Student: The target is the DUF6497 family protein from Pseudooceanicola, and the binder is an antibody Fv, with each chain numbered straight through from its first residue.
Target: MPSDSGPSVSVPSGRALSLQEVREETQPDGTLWLRLRYVAPGMTRADRAAVADDFQALCQTDALRYQPQAPVTAAQAVISIAAAPMEFGVSNPEIPQFFEAFRLENGTCIWEAF
Starting heavy and light chains: VH: QVQLKESGPGLVQPSQTLSLTCTVSGFSLTNYGVNWVRQATGRGLEWMGGVYWNDDKSYNSALKSRLTITRDTSKSQVFLKMHSLQSEDTATYYCARGRSYAPFSVTAFFAWGQGTTVTVSS VL: DIQMTQSPASLSASLGETVTIECRASEDIYASLAWYQQKPGKSPQLLIYNADRLLTGVPSRFSGSGSGTQYSLKINSLQSEDVASYFCQHLEGPPLTFGGGTKLELK

A model of the two together, with the target as the first chain:
């Protein structure tokens, strides 16, 4: 419904995504990473290709607009999409989950395929 | 810049234990997994095992009984220990970084070390 | 365990030709497949991930395709620097096994 005020995000796959949490992580070199953790109910391992472009869109919208609590700007964002809510740091092979990372530079998300 | 470098002895005797170190830079082991792959001269690649960002481990079942992979995230090091070496273990040993979000769903090995050659000789 | 069968084991082709290397999995791997190039004396280098995604900096003459259990790597307009061994790898779940490799040579 267009009148819903829920946390839906428009992405190329057309899937309904909700943001589970954002985590701020300072790396060993002092740079700040964000982890934006999304849930896509009903996603399966077969959807890997279908959601591949969603990561760039999520970075360009949510990651770039996030205001960190830390006194530094975020240098990188790690975006995850899971089929169900997951506790951070826990592996569950029954829940499909995909990740992509981006360098945040000059208002742009640069996909890091390194 | 992302870098991985393997180190350890080049020559080991049969029945001894191999100990290798992968030293990484340009990324944190708390964010990325590291895997070990070996290749005998002129042969194919064999995945040995890996340790993921959350410290979960997985091993090739053929090697599991004698293989241990551990890490020290504060030193940016991953370790490979393999018991009961045989001549068939002569190979170049690589560590490689993959993106992982679960032990079963790594995307690819995006960065590789240069490799270290281990010869098992009687 | 998922078995990866790569063919051919060796391949000779002329400059400018198009070559195709095949990789077959014993069960569905949901496009969780990577292709690597290994030049003599060097470590493997990633070419393609997720079956058809070309790594930035890899020449566009390389392409990947496939789904389910059947995948292929294609090299259009073969060049001398493409002389190498090529490996596929599934990453659907441990063990993360490689195909047996394809040694590509010039005629």
């Amino acid at each position: 419904m267009p009148s819903d005020s829920g946390p839906s995000v428009s992405v190329p796959s057309g899937r309904a995504l909700s943001l589970q949490e954002v985590r701020e992580e300072t790396q060993p070199d002092g740079t700040l990473w964000l982890r934006l953790r999304y849930v896509a109910p009903g996603m399966t391992r077969a959807d890997r290709a279908a959601v591949a472009d969603d990561f760039q869109a999520l970075c360009q919208t949510d990651a770039l607009r996030y205001q960190p609590q830390a006194p530094v700007t975020a240098a990188q964002a790690v975006i995850s999409i899971a089929a169900a809510p997951m506790e951070f740091g826990v592996s569950n092979p029954e829940i499909p989950q995909f990740f992509e990372a981006f360098r945040l530079e000059n208002g742009t998300c640069i996909w890091e395929a390194f | 810049q992302v870098q991985l470098k393997e180190s350890g002895p080049g020559l080991v005797q049969p029945s001894q234990t191999l100990s290798l170190t992968c030293t990484v830079s340009g990324f944190s082991l708390t964010n990325y997994g590291v895997n070990w792959v070996r290749q005998a001269t002129g042969r194919g690649l064999e995945w040995m095992g890996g340790v993921y960002w959350n410290d979960d481990k997985s091993y090739n079942s053929a090697l599991k009984s004698r293989l241990t992979i551990t890490r020290d995230t504060s030193k940016s090091q991953v370790f490979l220990k393999m018991h009961s070496l045989q001549s068939e273990d002569t190979a170049t040993y690589y560590c490689a970084r993959g993106r992982s979000y679960a032990p079963f769903s790594v995307t690819a090995f995006f960065a590789w070390g240069q490799g270290t050659t281990v010869t098992v000789s009687s | 365990d998922i078995q990866m069968t790569q063919s051919p084991a060796s391949l000779s082709a002329s400059l400018g030709e198009t070559v195709t290397i095949e990789c077959r999995a014993s069960e569905d791997i949901y496009a969780s497949l990577a292709w690597y190039q290994q030049k003599p004396g060097k470590s493997p280098q990633l070419l393609i991930y997720n079956a058809d995604r070309l790594l930035t900096g890899v020449p566009s003459r390389f392409s990947g395709s496939g789904s389910g259990t059947q995948y292929s790597l294609k090299i259009n307009s073969l060049q001398s620097e493409d002389v190498a061994s090529y490996f596929c790898q599934h990453l659907e779940g441990p063990p993360l096994t490689f195909g047996g490799g394809t040694k590509l040579e010039l005629k």
All structures and binding effects here are computed, and however plausible they look, none has been measured. The first mutant carries two heavy-chain CDR-H3 substitutions, Y101F/A102E. What do the old residues touch?

Tutor: In the starting antibody, heavy-chain Y101 packs against the target's F99, while A102 has no lasting contact with the target. The double mutant is expected to enhance affinity, so it becomes the incumbent. F101 now rests on the target's W33 and V78, and its backbone hydrogen-bonds to R35. E102 forms a salt bridge with R37 and lies against F88 and F99. A likely reason is the new charge pairing between E102 and R37, though the two substitutions arrive together and the gain can't be divided between them.

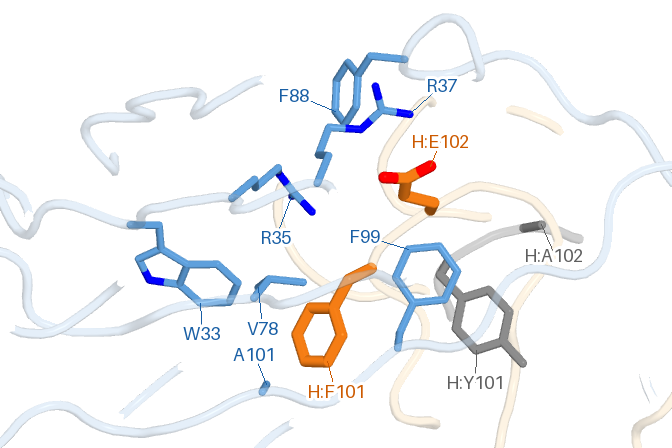
Heavy-chain Y101F and A102E, with old side chains in gray, new ones in orange, and the target's W33, R35, R37, V78, F88, F99 and A101 in blue. The close-ups each come from a single predicted structure, whose polar contacts are dashed; the text follows the consensus of the predictions, so the two can differ.

Student: Next is heavy-chain N31S/F104N, one substitution in CDR-H1 and one in CDR-H3. N31 hydrogen-bonds to the target's Q27, and F104 packs on its S91. What happens?

Tutor: Affinity is again expected to be enhanced, and this mutant is carried forward as the new incumbent. S31 keeps the hydrogen bond to Q27 and also touches W33. N104 still lies against S91 but adds a hydrogen bond to it. Perhaps a polar side chain simply suits the target's serine better than phenylalanine does. Which substitution matters more remains open.

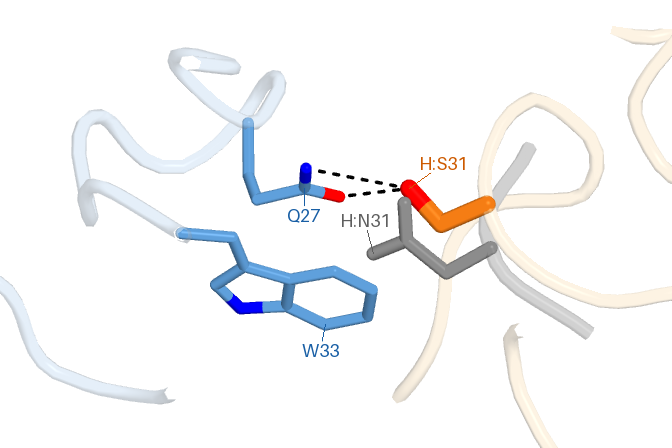
Heavy-chain N31S beside the target's Q27 and W33.

Student: Now heavy-chain F101W in CDR-H3 comes with light-chain R53L in CDR-L2. What do F101 and R53 do in the incumbent?

Tutor: Heavy-chain F101 packs on the target's V78 and F99, and light-chain R53 packs on its W111. The predictions expect this mutant to reduce affinity, so the incumbent stays. L53 still covers W111, but W101 has only slight contact with R35 and F99. Nearby, heavy-chain N104 trades its hydrogen bond with S91 for bonds to the backbone of N92 and I95. The larger tryptophan may fit poorly where phenylalanine sat, although the loss of arginine's charge at light-chain position 53 could also contribute.

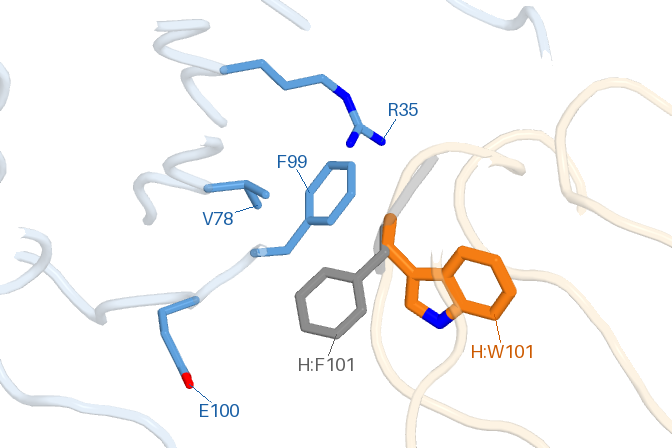
Heavy-chain F101W near the target's R35, V78, F99 and E100.

Student: What about heavy-chain S105M with light-chain Y30Q? S105, in CDR-H3, packs on the target's F99. Y30, in CDR-L1, packs on R45, and its backbone hydrogen-bonds to R48.

Tutor: This pair is expected to reduce affinity strongly, and the incumbent is kept. The model gives no dependable placement for the mutant, so there are no new contacts to read. Glutamine lacks the aromatic ring that tyrosine lays against R45, which may be part of the problem, but methionine's added bulk at heavy-chain position 105 can't be ruled out.

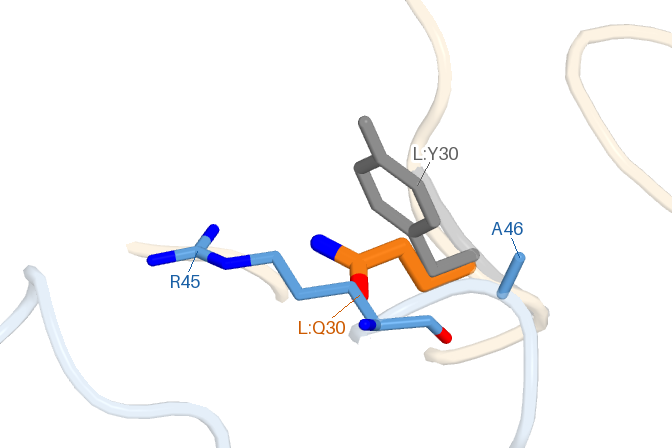
Light-chain Y30Q, laid onto the earlier design's pose, near the target's R45 and A46.

Student: The next substitution stands alone: heavy-chain R97W, at the start of CDR-H3. R97 packs on the target's F114. Would another large, flat side chain serve there?

Tutor: Apparently not. The mutant is expected to reduce affinity by a wide margin, and the incumbent is unchanged. Again the predicted pose is too uncertain to supply contacts. Tryptophan is bulky and has no positive charge, so it may be a poor stand-in for arginine. Because nothing else changes, the predicted loss belongs to this substitution.

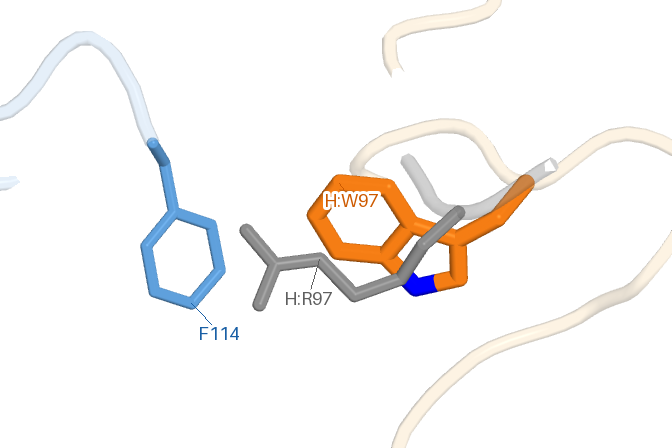
Heavy-chain R97W beside the target's F114.

Student: Light-chain Y30D/R53A changes CDR-L1 and CDR-L2 together. Y30 still packs on the target's R45 with its backbone bonded to R48, and R53 still packs on W111. Could aspartate pair with R45 instead?

Tutor: Opposite charges make that a reasonable guess, but the mutant is expected to reduce affinity severely, and the incumbent holds. No trustworthy pose emerges, so no such pairing can be claimed. The two substitutions remove an aromatic ring and a long, charged side chain, and either loss might weaken this side of the interface.

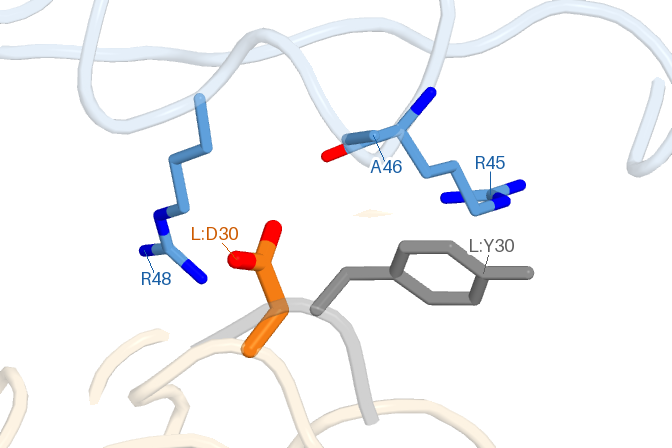
Light-chain Y30D near the target's R45, A46 and R48.

Student: Heavy-chain R99E/S100E puts two acids into CDR-H3. What are they replacing?

Tutor: R99 forms a salt bridge with the target's E100, and its side chain hydrogen-bonds to the backbone of A101 and E112. S100 has no lasting contact. The double mutant is expected to reduce affinity, leaving the incumbent in place. Neither new glutamate settles against the target, and heavy-chain S31 and N104 lose their packing on W33 and S91. The simplest inference is charge: an acid at position 99 would repel E100 where arginine attracts it.

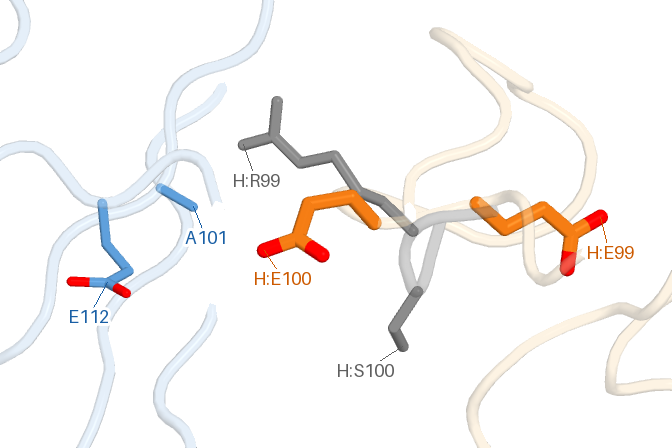
Heavy-chain R99E and S100E near the target's A101 and E112.

Student: Light-chain Y30W is a single substitution that keeps an aromatic ring over the target's R45. Is that enough?

Tutor: It is not, by these predictions: affinity is expected to be reduced, and the incumbent remains. Yet W30 still packs on R45, keeps the backbone hydrogen bond to R48 and adds contact with A46, while light-chain Y49 gains contact with A113. The contacts therefore don't explain the result. At most, it suggests that tyrosine's size or its hydroxyl matters here.

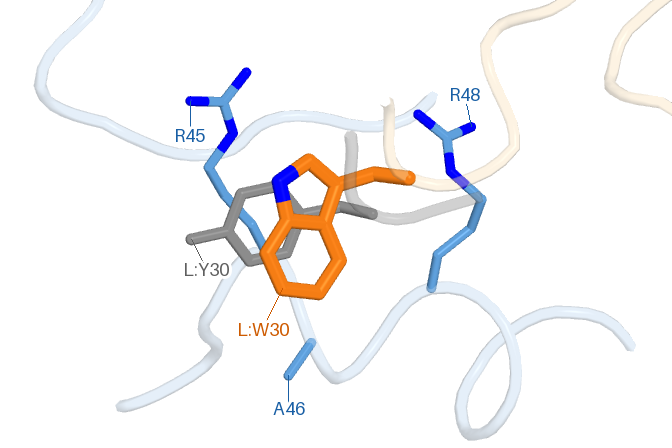
Light-chain Y30W near the target's R45, A46 and R48.

Student: Heavy-chain E102I in CDR-H3 is joined by light-chain A31W in CDR-L1. E102 is the residue paired with the target's R37, and it also packs on F88 and F99. Does A31 do much?

Tutor: Only slightly: it grazes the target's R48. The combined mutant is expected to reduce affinity drastically, so the incumbent carries on. Its pose can't be relied on for contacts. Isoleucine is uncharged and can't form a salt bridge with R37, which offers a plausible reason, but the much larger tryptophan in the light chain may share the blame.

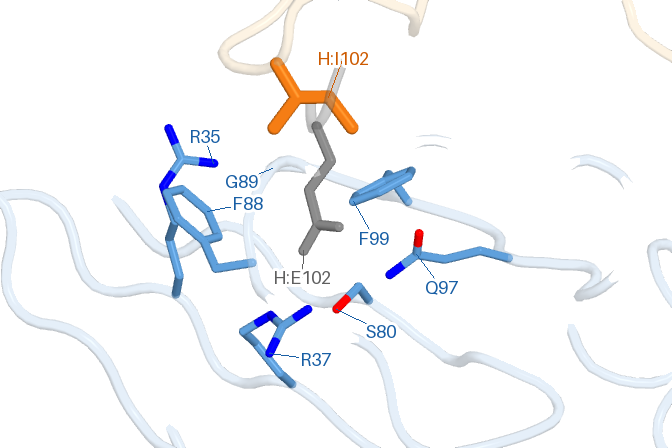
Heavy-chain E102I near the target's R35, R37, S80, F88, G89, Q97 and F99.

Student: Heavy-chain F110V, late in CDR-H3, is again alone. F110 packs on the target's A113 and F114, so valine gives up some surface. How does that turn out?

Tutor: It is expected to enhance affinity by a large margin, and the mutant becomes the incumbent. V110 touches F114 but no longer A113. Elsewhere in the loop, E102 gains a hydrogen bond to the backbone of G89 and P103 packs on F88, while F101 loses V78 and N104 loses its packing on S91. Perhaps the smaller side chain lets the loop sit better, which would matter more than the contact given up.

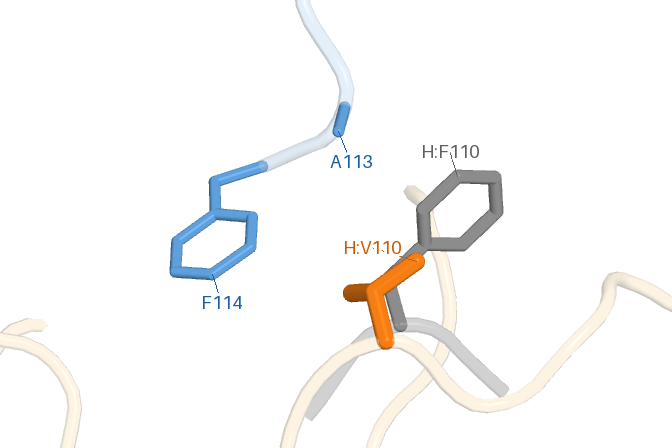
Heavy-chain F110V beside the target's A113 and F114.

Student: From that incumbent, heavy-chain F101Y/P103F alters CDR-H3 twice. F101 packs on the target's F99 and E100 with its backbone bonded to R35, and P103 packs on F88 and G89. Does restoring the tyrosine help?

Tutor: Not in this company. The mutant is expected to reduce affinity greatly, and the incumbent stays. Y101 keeps only F99, and F103 moves to S91. Heavy-chain E102 loses its bond to the backbone of G89, and light-chain N50 loses its contacts with R48. Phenylalanine's bulk in place of proline may disturb the loop, but the tyrosine can't be cleared.

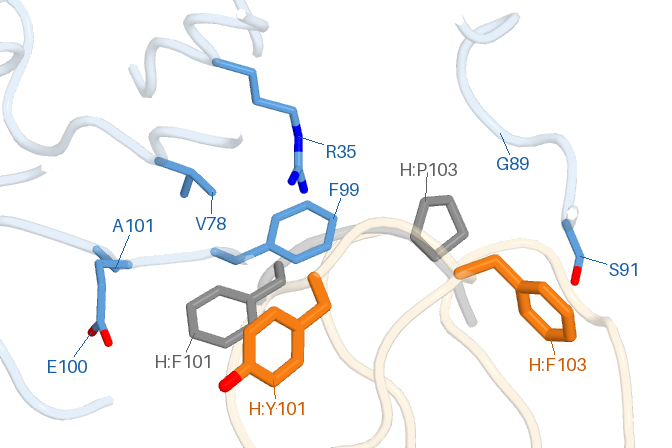
Heavy-chain F101Y and P103F near the target's R35, V78, G89, S91, F99, E100 and A101.

Student: Heavy-chain S31N brings back the original CDR-H1 residue, alongside light-chain S32A in CDR-L1. S31 hydrogen-bonds to the target's Q27, and S32 just reaches R48.

Tutor: Here affinity is expected to be reduced, and the incumbent is retained. N31 makes the same bond to Q27, and A32 has the same slight contact with R48. Several neighbors even gain packing, while light-chain N50 loses its hydrogen bond to R48. That lost polar contact may contribute, but the contacts as a whole don't account for the result.

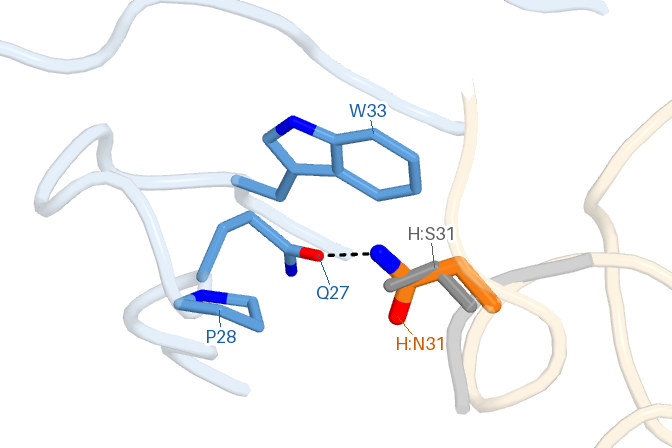
Heavy-chain S31N near the target's Q27, P28 and W33.

Student: Light-chain G93S sits in CDR-L3, and G93 has no lasting contact with the target. Should such a small substitution matter?

Tutor: It is expected to reduce affinity heavily, so the incumbent survives. S93 doesn't touch the target either. The changes appear in the heavy chain: S100 loses W33, E102 loses the backbone of G89, and P103 loses F88, while F101 and S105 gain some packing. Glycine is unusually flexible, so serine may restrict the loop's shape, an indirect effect at best inferred.

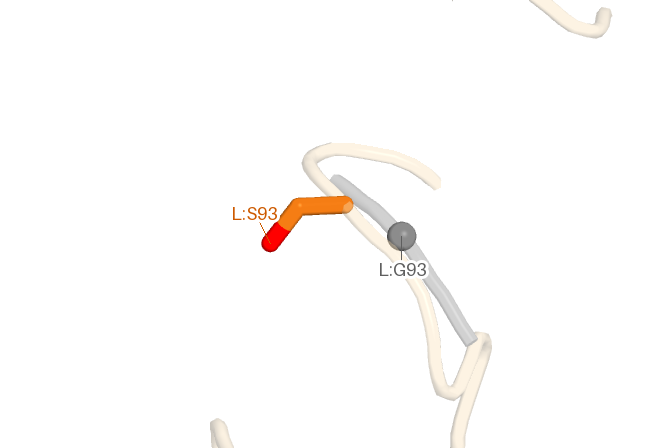
Light-chain G93S, with no target residue close enough to be drawn.

Student: Heavy-chain R99L/V110F changes both ends of CDR-H3. R99 holds its salt bridge with the target's E100, bonds to the backbone of E112 and A113, and packs on A113. V110 packs on F114.

Tutor: The predictions expect reduced affinity, and the incumbent is not replaced. L99 still packs on A113 and F110 on F114, and S100 gains hydrogen bonds with F114. However, S31 loses Q27 and E102 loses the backbone of G89. Leucine can't replace arginine's salt bridge, a likely cost, though the return of phenylalanine at 110 may add to it.

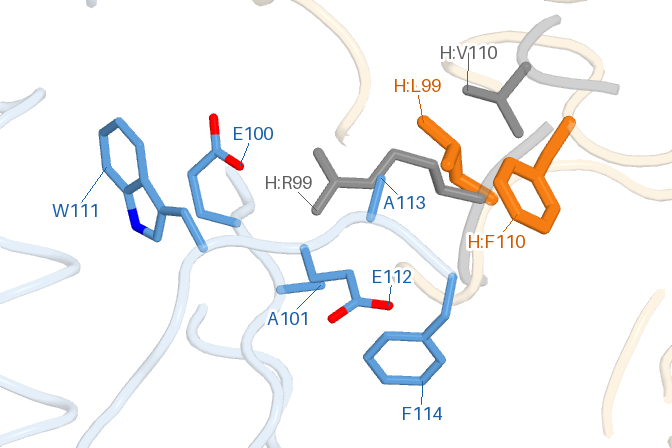
Heavy-chain R99L and V110F near the target's E100, A101, W111, E112, A113 and F114.

Student: Which design is the overall best, then?

Tutor: The F110V mutant, which carries heavy-chain N31S/Y101F/A102E/F104N/F110V relative to the start. It is expected to enhance affinity greatly over the starting antibody, with moderate confidence in its modelled interface.
Final heavy and light chains: VH: QVQLKESGPGLVQPSQTLSLTCTVSGFSLTSYGVNWVRQATGRGLEWMGGVYWNDDKSYNSALKSRLTITRDTSKSQVFLKMHSLQSEDTATYYCARGRSFEPNSVTAFVAWGQGTTVTVSS VL: DIQMTQSPASLSASLGETVTIECRASEDIYASLAWYQQKPGKSPQLLIYNADRLLTGVPSRFSGSGSGTQYSLKINSLQSEDVASYFCQHLEGPPLTFGGGTKLELK

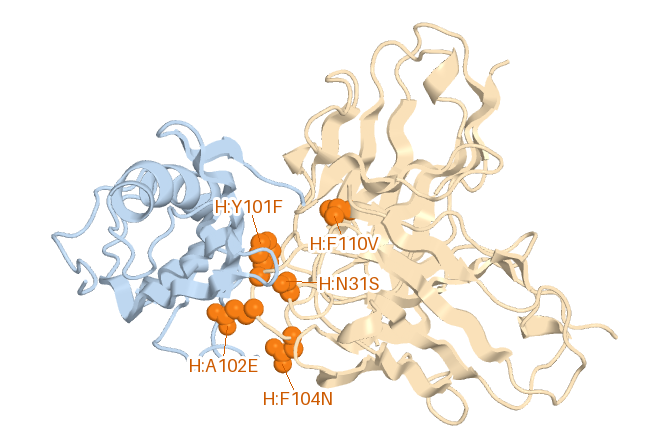
The whole final complex, with the target in pale blue, the binder in pale orange and the side chains changed from the start as orange spheres.

Student: What does this target want from a binder?

Tutor: The predictions favor a heavy-chain CDR-H3 that matches the target's charges. They favor arginine at 99, facing E100, since both glutamate and leucine fare worse there, and an acid at 102, facing R37. Arginine at 97 is best kept, as tryptophan alone costs a great deal. Phenylalanine is favored at 101 over tryptophan or tyrosine, and a small polar residue at 31, near Q27, with asparagine at 104, near S91. Most of these comparisons involve paired substitutions, so they are leanings. The clearest gain is valine at 110, where less bulk against F114 is favored.

In the light chain, tyrosine at 30 is favored beside R45: tryptophan alone does worse, and glutamine and aspartate do much worse in pairs. Arginine at 53 looks worth keeping near W111 and E100, and glycine at 93 matters without touching the target. What to avoid, then, is reversed or missing charge opposite E100 and R37, and extra bulk in CDR-H3, particularly at 97 and 110 and perhaps at 103 and 105.